# Redesigning a minibinder for a polyketide cyclase family protein

The target was an Alphaproteobacteria protein annotated as "polyketide cyclase / dehydrase and lipid transport".

Target sequence: MAKTIMVEATYPRDADTVFRSALDLSEMKKAMAQIARYDGLPDQRVAEGDRYVVDVTFFGLMKVRGHVMEVVRLDPAKRLLQSREHSPSVSRWDLRLTVEENGEGALWRDWIEVEAGWKTPLVARFCSYVYSHRHKARRAQSVTAAITDS

Starting binder: QPLSSEDFRPFFFLVLIFGSGAPVEIDFDGIIIIIEVIEDDGDITFRVTVGDGDDPDVLDIDDDDELYRFLLRAYRRYRRRRR

In silico complex, binder last:
Amino acid sequence: MAKTIMVEATYPRDADTVFRSALDLSEMKKAMAQIARYDGLPDQRVAEGDRYVVDVTFFGLMKVRGHVMEVVRLDPAKRLLQSREHSPSVSRWDLRLTVEENGEGALWRDWIEVEAGWKTPLVARFCSYVYSHRHKARRAQSVTAAITDS
Amino acid sequence: QPLSSEDFRPFFFLVLIFGSGAPVEIDFDGIIIIIEVIEDDGDITFRVTVGDGDDPDVLDIDDDDELYRFLLRAYRRYRRRRR
Repeated sequence: MAKTIMVEATYPRDADTVFRSALDLSEMKKAMAQIARYDGLPDQRVAEGDRYVVDVTFFGLMKVRGHVMEVVRLDPAKRLLQSREHSPSVSRWDLRLTVEENGEGALWRDWIEVEAGWKTPLVARFCSYVYSHRHKARRAQSVTAAITDS
Repeated sequence: QPLSSEDFRPFFFLVLIFGSGAPVEIDFDGIIIIIEVIEDDGDITFRVTVGDGDDPDVLDIDDDDELYRFLLRAYRRYRRRRR
């Protein structure tokens, strides 16, 4: 049985700028730096149909090999990205992310659908932690930059 | 980046998630711990292998709280050895 979770955050930049950042693997790796290191993942903007097979080291201690990341749909007009991830241990989780205008800024939403059998509640909690962490990391960098500009 | 004590619970969740598909390896500064989640007729056993070489220590743990405490003790020993 699949489980869907949603994580969202607002950003003080226009939606197109925020969406372009969401497509950038170097920005994703930077947002994930406290949790994971990716080996074999290039620093580029993703495109529809891209497929990456990477090794992931979590917390500097635990390596997972053969993690697959696929970009199944990219629609810039709708600011929509859909991706699918799996590994030998987790059969599937799907991300659908959107970035919408929100006043002068943007609203980024991540919808994650997880199907991992008996592990589904654990994977869902971990995904919620990860995607929330990504936003906290990105927001903290934005706040720090604003402070140092004054 | 080193795992902080606030991050240990999420790390433990990863061990449970990924250990059920294939053995996971944890490297506590040269002390290798391999964990495999073994399911047999609905029973779950955590097989823990400690050490490298030809004759590693192997133990089976049936309780996830016991596994958590085992890994936390190993993690705390690892943290104390770092400067």

All structures and changes in binding described here were computed predictions, and none was checked by experiment.

## Round 1: D7Q

D7Q was predicted to leave the complex's stability about the same. Like Asp7, the binder's Gln7 rested against target Phe59, and it added a hydrogen bond to the backbone of target Gln34. A backbone hydrogen bond between binder Asp27 and target Leu61 disappeared, possibly offsetting that gain. The starting design remained the incumbent.

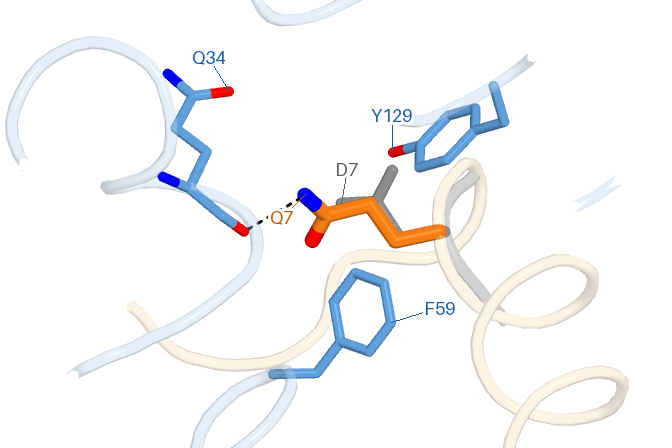
D7Q with target Gln34, Phe59 and Tyr129, showing the old side chain in gray, the new one in orange and target residues in blue. In every panel, a dashed line is a polar contact in that particular model; the description keeps to bonds found in a majority of the models.

## Round 2: I26L

I26L made no appreciable difference to predicted stability and was dropped. From the binder's first strand, either isomer touched target Met62, suggesting that this hydrophobic contact tolerated a change in branching.

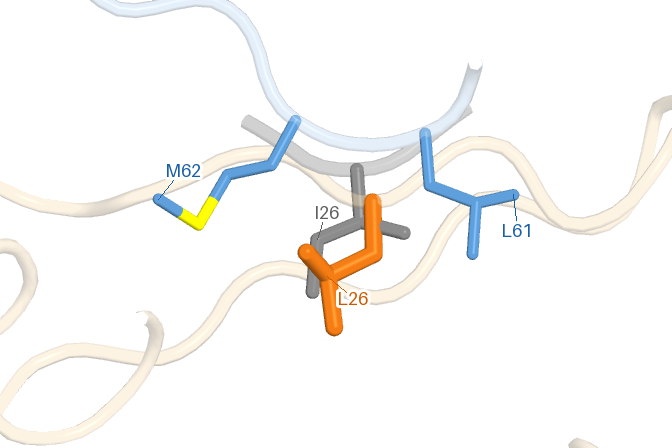
I26L beside target Leu61 and Met62.

## Round 3: Y78L

Predicted stability also held steady with Y78L, which was not kept. Tyr78, in the binder's second helix, had reached target Leu61, whereas the shorter leucine found no lasting partner. That contact appeared dispensable.

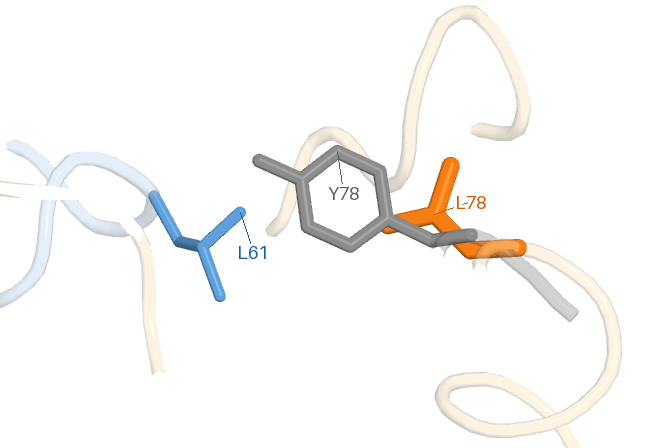
Y78L near target Leu61.

## Round 4: L3F+L16S+I17V

L3F+L16S+I17V was predicted to destabilize the complex severely and was discarded. The variant could not be placed reliably, so its contacts were unknown. Previously, binder Leu3 had touched target Phe59 and Leu61, while Leu16 and Ile17, in the binder's first helix, together covered target Leu122, Val123 and Phe126. Shrinking both helix residues may have uncovered that hydrophobic patch.

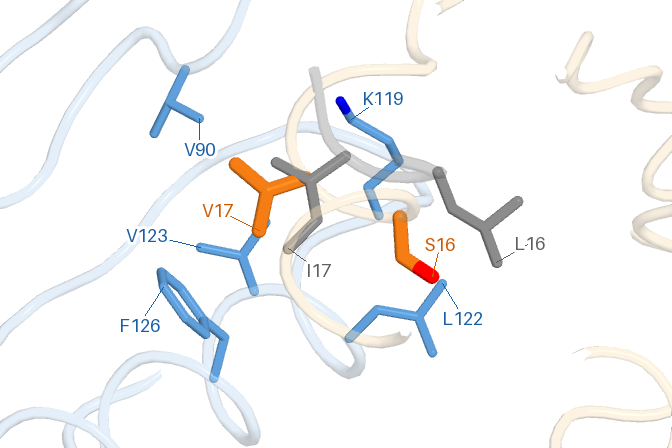
I17V and L16S with target Val90, Lys119, Leu122, Val123 and Phe126.

## Round 5: F11I

F11I was predicted to stabilize the complex and became the incumbent. In the binder's first helix, Ile11 retained target Phe59 and Met62 but gave up Leu61. Elsewhere, binder Pro10 reached target Phe59, binder Phe13 met target Phe126, and binder Glu25 formed a salt bridge with target Arg65. The smaller hydrophobic side chain may have let its neighbors settle more snugly.

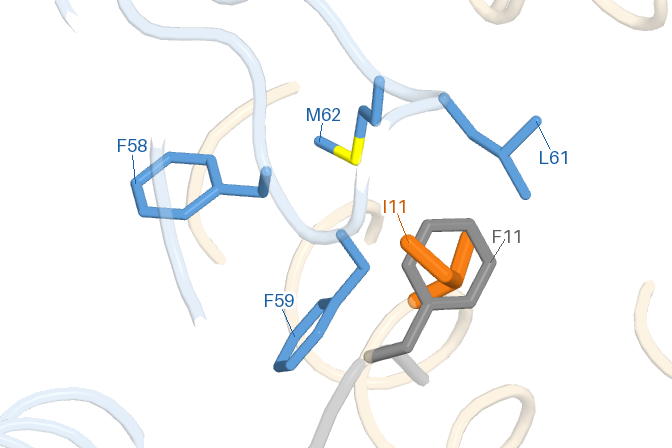
F11I among target Phe58, Phe59, Leu61 and Met62.

## Round 6: L3I

With L3I, the modelled complex was about as stable as before, so the incumbent stood. This binder loop residue still touched target Phe59 but let go of Leu61, apparently at little cost.

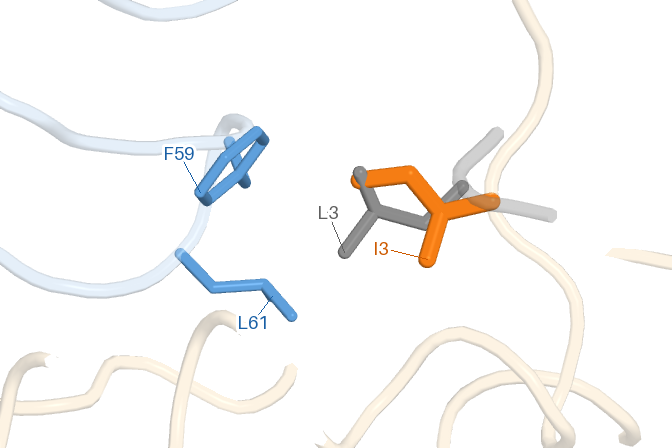
L3I beside target Phe59 and Leu61.

## Round 7: S5F

S5F was predicted neither to stabilize nor to destabilize the complex and was left behind. Neither side chain engaged the target consistently from this spot in the binder's first helix, so the added ring presumably had nothing to cover.

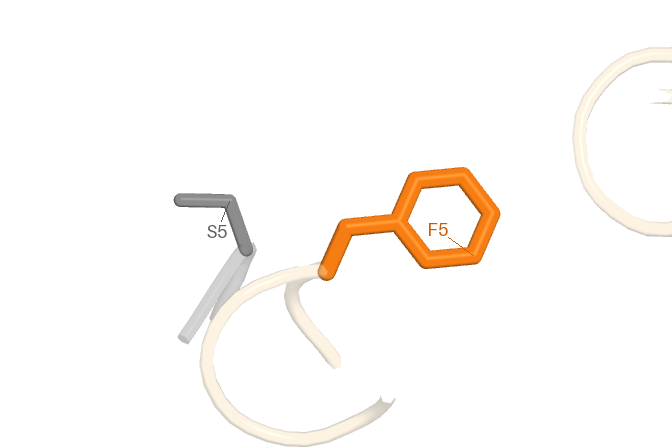
S5F, with no target residue close enough to draw.

## Round 8: L14V+F18Y+D27N

A large predicted destabilization ruled out L14V+F18Y+D27N, whose bound arrangement was uncertain. In the incumbent, helix residues Leu14 and Phe18 both nestled against target Phe58, Met62 and Phe126, and binder Asp27 paired its backbone with target Leu61. Valine may have left a gap, or tyrosine may have buried a hydroxyl, but the effects could not be separated.

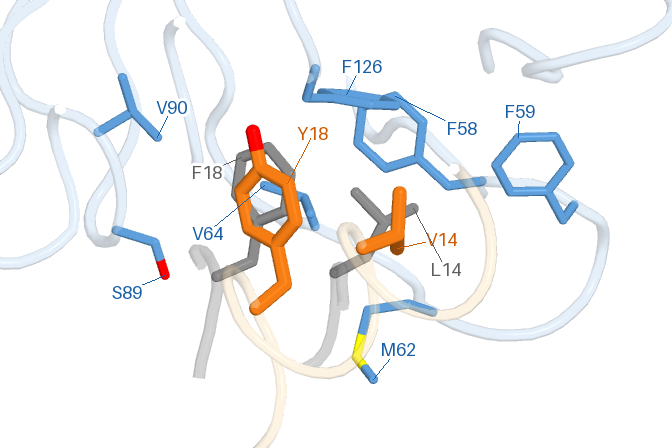
F18Y and L14V with target Phe58, Phe59, Met62, Val64, Ser89, Val90 and Phe126.

## Round 9: L3E+I17E+I26V

L3E+I17E+I26V was predicted to destabilize the complex sharply and was rejected. No trustworthy bound structure emerged. All three original binder residues had made hydrophobic contacts: Leu3 with target Phe59 and Leu61, Ile17 with target Leu122, Val123 and Phe126, and Ile26 with target Leu61 and Met62. One plausible cost was stripping water from charged glutamates against these oily surfaces.

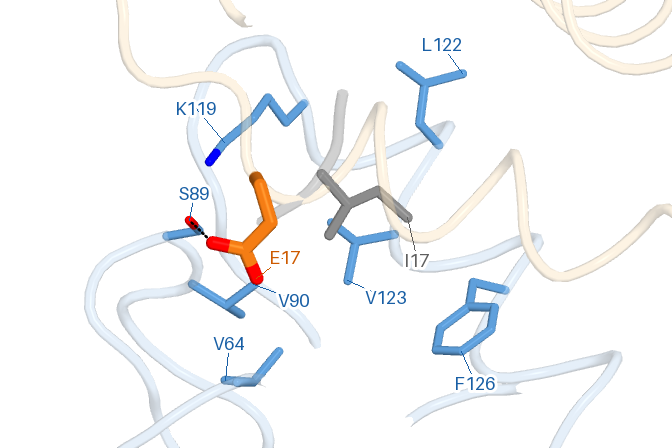
I17E with target residues including Lys119, Leu122, Val123 and Phe126.

## Round 10: I11F+F18P+G19P

I11F+F18P+G19P left the predicted complex far less stable, with no dependable binding geometry, and the incumbent stayed. Besides reversing round 5, it removed the binder's Phe18 ring from target Phe58, Met62, Val64 and Phe126. Binder Gly19 had only grazed target Ser89. Because proline lacks a backbone hydrogen bond donor, two in succession may also have distorted the helix end.

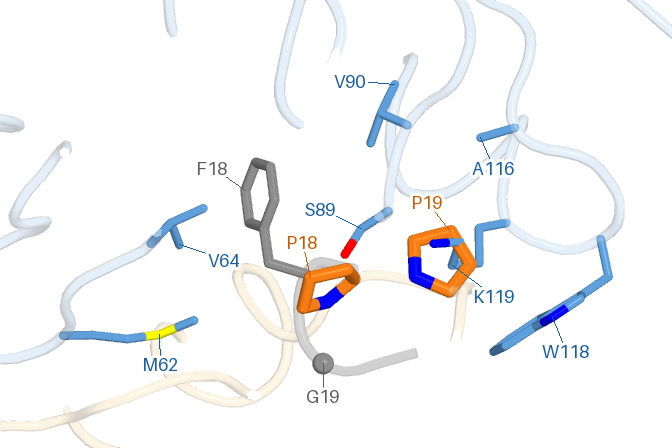
F18P and G19P laid onto the earlier design's pose, with target residues including Met62, Val64, Ser89 and Val90.

## Round 11: F13E

F13E was predicted to stabilize the complex and was carried forward. The binder's Phe13 had leaned from the first helix onto target Leu122 and Phe126, whereas Glu13 formed a salt bridge with target Arg125. Having a positive partner within reach probably made charge useful here, even though hydrophobic contacts were surrendered.

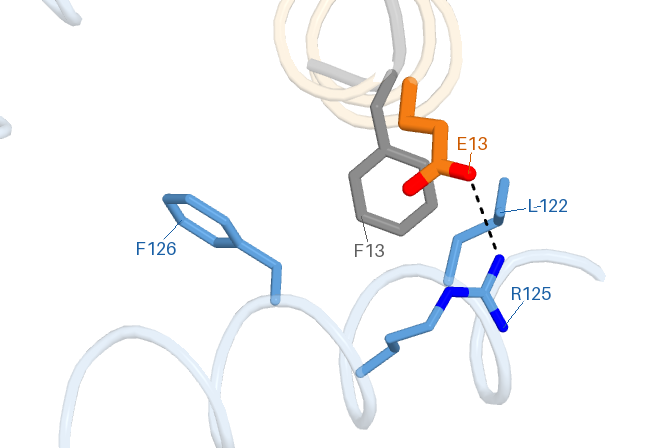
F13E with target Leu122, Arg125 and Phe126.

## Round 12: P10M+S20E+D27N

Together, P10M+S20E+D27N stabilized the modelled complex, giving a new incumbent. Binder Pro10 had touched only target Phe59, while the longer, flexible Met10 also reached Phe126 and Tyr129. In the binder loop after the first helix, Ser20's hydrogen bond to target Lys119 gave way to a Glu20 salt bridge, plus a hydrogen bond to target Trp118.

Binder Asn27 preserved the backbone pairing with target Leu61. The gains at positions 10 and 20 may have outweighed some packing lost elsewhere, but no substitution was tested alone.

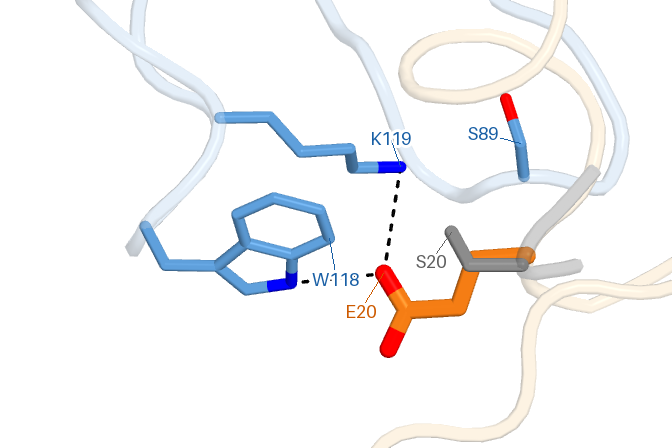
S20E with target Ser89, Trp118 and Lys119.

## Round 13: F18N+E25D+F28P

F18N+E25D+F28P was predicted to be strongly destabilizing and was set aside, its position on the target unresolved. Binder Phe18 had contacted target Phe58 and Val64, and binder Phe28 had met target Leu61. Binder Glu25 had bonded to the backbone of target Lys63 and bridged to Arg65. Losing two rings, shortening the acid and putting proline in a strand could each have contributed.

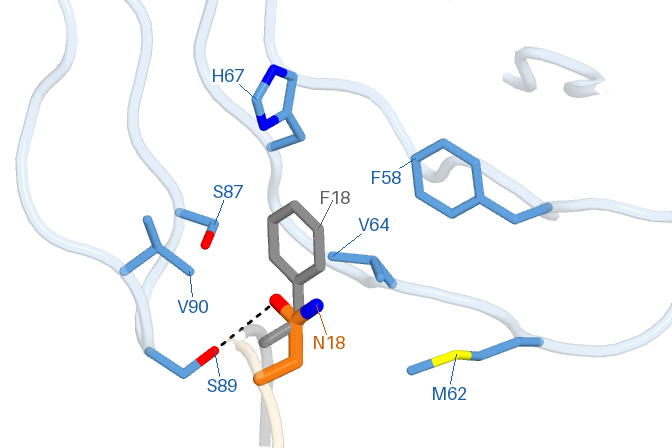
F18N with target residues including Phe58, Met62, Val64 and Ser89.

## Round 14: L14F+L16F+I17W

Predicted stability fell steeply with L14F+L16F+I17W, so the incumbent was retained. The variant had no credible placement. The three original binder side chains had collectively fitted against target Phe58, Met62, Leu122, Val123 and Phe126. Their replacements were hydrophobic too, so crowding by the larger rings seemed a reasonable explanation.

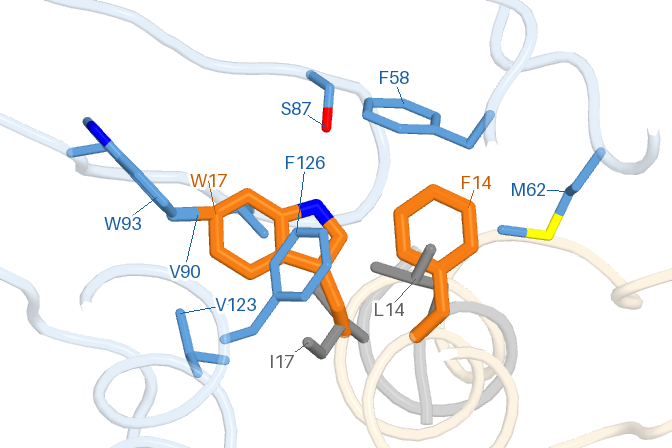
I17W and L14F with target residues including Phe58, Met62, Trp93, Val123 and Phe126.

## Round 15: R9W+E20I+Y78R

R9W+E20I+Y78R was predicted to destabilize the complex greatly and was not adopted. Binder Ile20 lay against target Trp118 and Lys119 and made a backbone hydrogen bond to Ser89, but lacked glutamate's side-chain hydrogen bond and salt bridge. Binder position 9 had no persistent contact either way, and Arg78 lost tyrosine's faint touch on target Leu61. The missing polar interactions may have mattered, though the contacts could not assign blame.

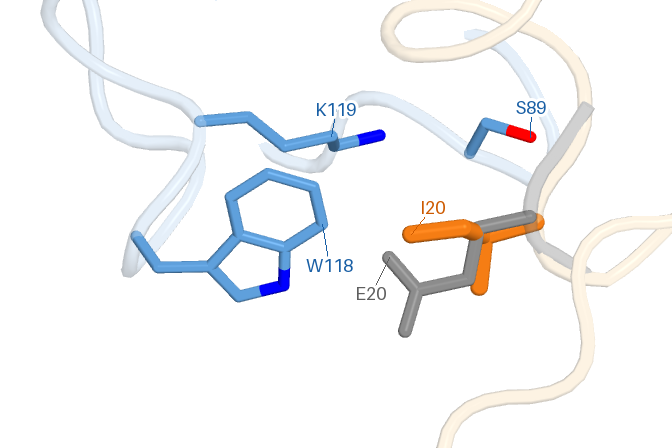
E20I with target Ser89, Trp118 and Lys119.

## Round 16: D7Q+N27Y+E39W

D7Q+N27Y+E39W was predicted to stabilize the complex, and all three substitutions entered the incumbent. Each binder position kept its partner: Gln7 touched target Phe59, Tyr27 paired its backbone with target Leu61, and Trp39, in the second strand, met target Trp118. Binder Val37 also gained contact with Trp118, as did binder Tyr75 and Tyr78 with Leu61. Broader hydrophobic coverage may have helped. D7Q alone had been neutral in an earlier background, but the credit here belonged to the set.

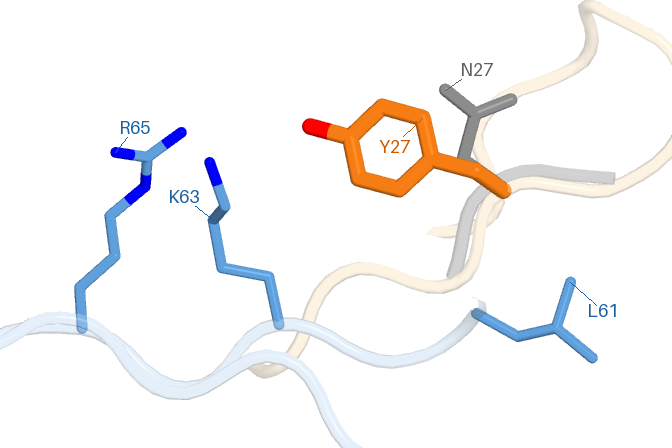
N27Y with target Leu61, Lys63 and Arg65.

## Round 17: R73E

R73E left predicted stability essentially unchanged and was not retained. Neither residue held a target contact from the binder's second helix, which probably explained why reversing the charge mattered so little.

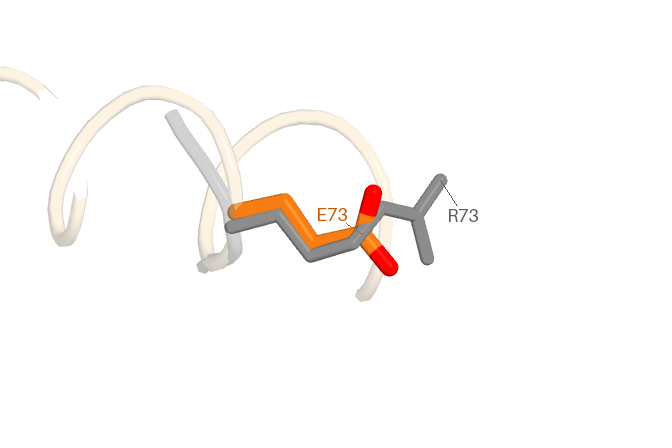
R73E, with no target residue near enough to show.

## Round 18: V24L

V24L was predicted to destabilize the complex, so valine stayed. Leu24, in the binder's first strand, still touched target Met62, but binder Val15 lost that same partner and binder Val37 lost target Trp118. The extra bulk may have nudged the surrounding packing apart.

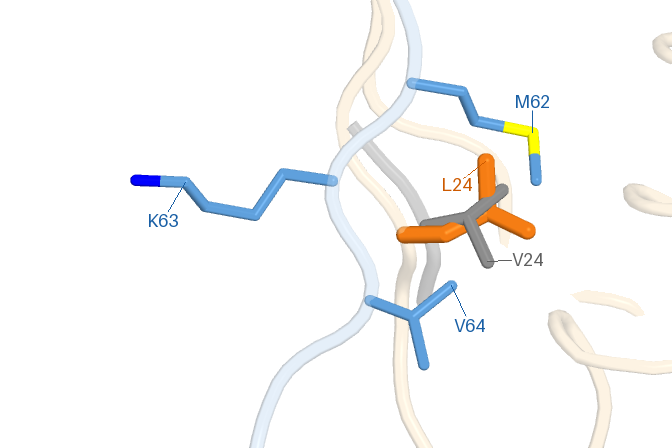
V24L with target Met62, Lys63 and Val64.

## The final design

The best design came from round 16 and was predicted to form a far more stable complex than the starting binder. Relative to that start, it carried D7Q+P10M+F11I+F13E+S20E+D27Y+E39W.

Final binder: QPLSSEQFRMIFELVLIFGEGAPVEIYFDGIIIIIEVIWDDGDITFRVTVGDGDDPDVLDIDDDDELYRFLLRAYRRYRRRRR

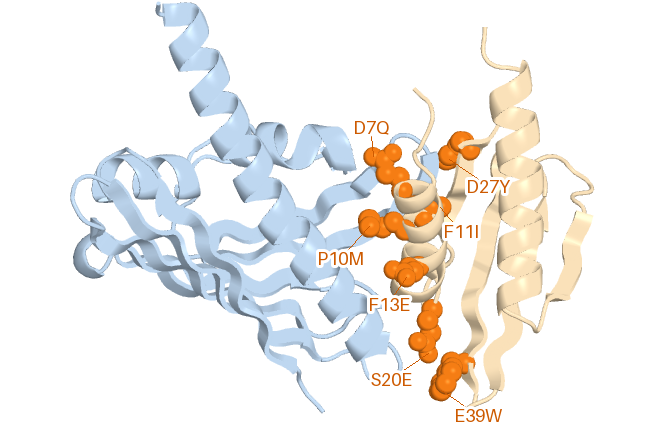
The final complex, with the target pale blue, the binder pale orange and side chains that differ from the start as orange spheres.

## What this target wants

The predictions favored a binder helix with closely sized hydrophobic side chains: Met10, Ile11, Leu14, Leu16, Ile17 and Phe18, facing the target surface around Phe58, Phe59, Met62, Val64, Leu122 and Phe126. Beside it, binder positions 25 and 27 paired their backbones with target Lys63 and Leu61, and valine suited binder position 24 better than leucine.

Acidic residues were favored where they had partners, with binder Glu13, Glu20 and Glu25 meeting target Arg125, Lys119 and Arg65, respectively. The best design also set its Val37 and Trp39 against target Trp118.

The predictions argued against shrinking or enlarging binder positions 14, 16 and 17, putting charge at 17, replacing Phe18 with a more polar residue or proline, and removing the acid at 20. Those warnings all came from combined substitutions, so each was less certain on its own.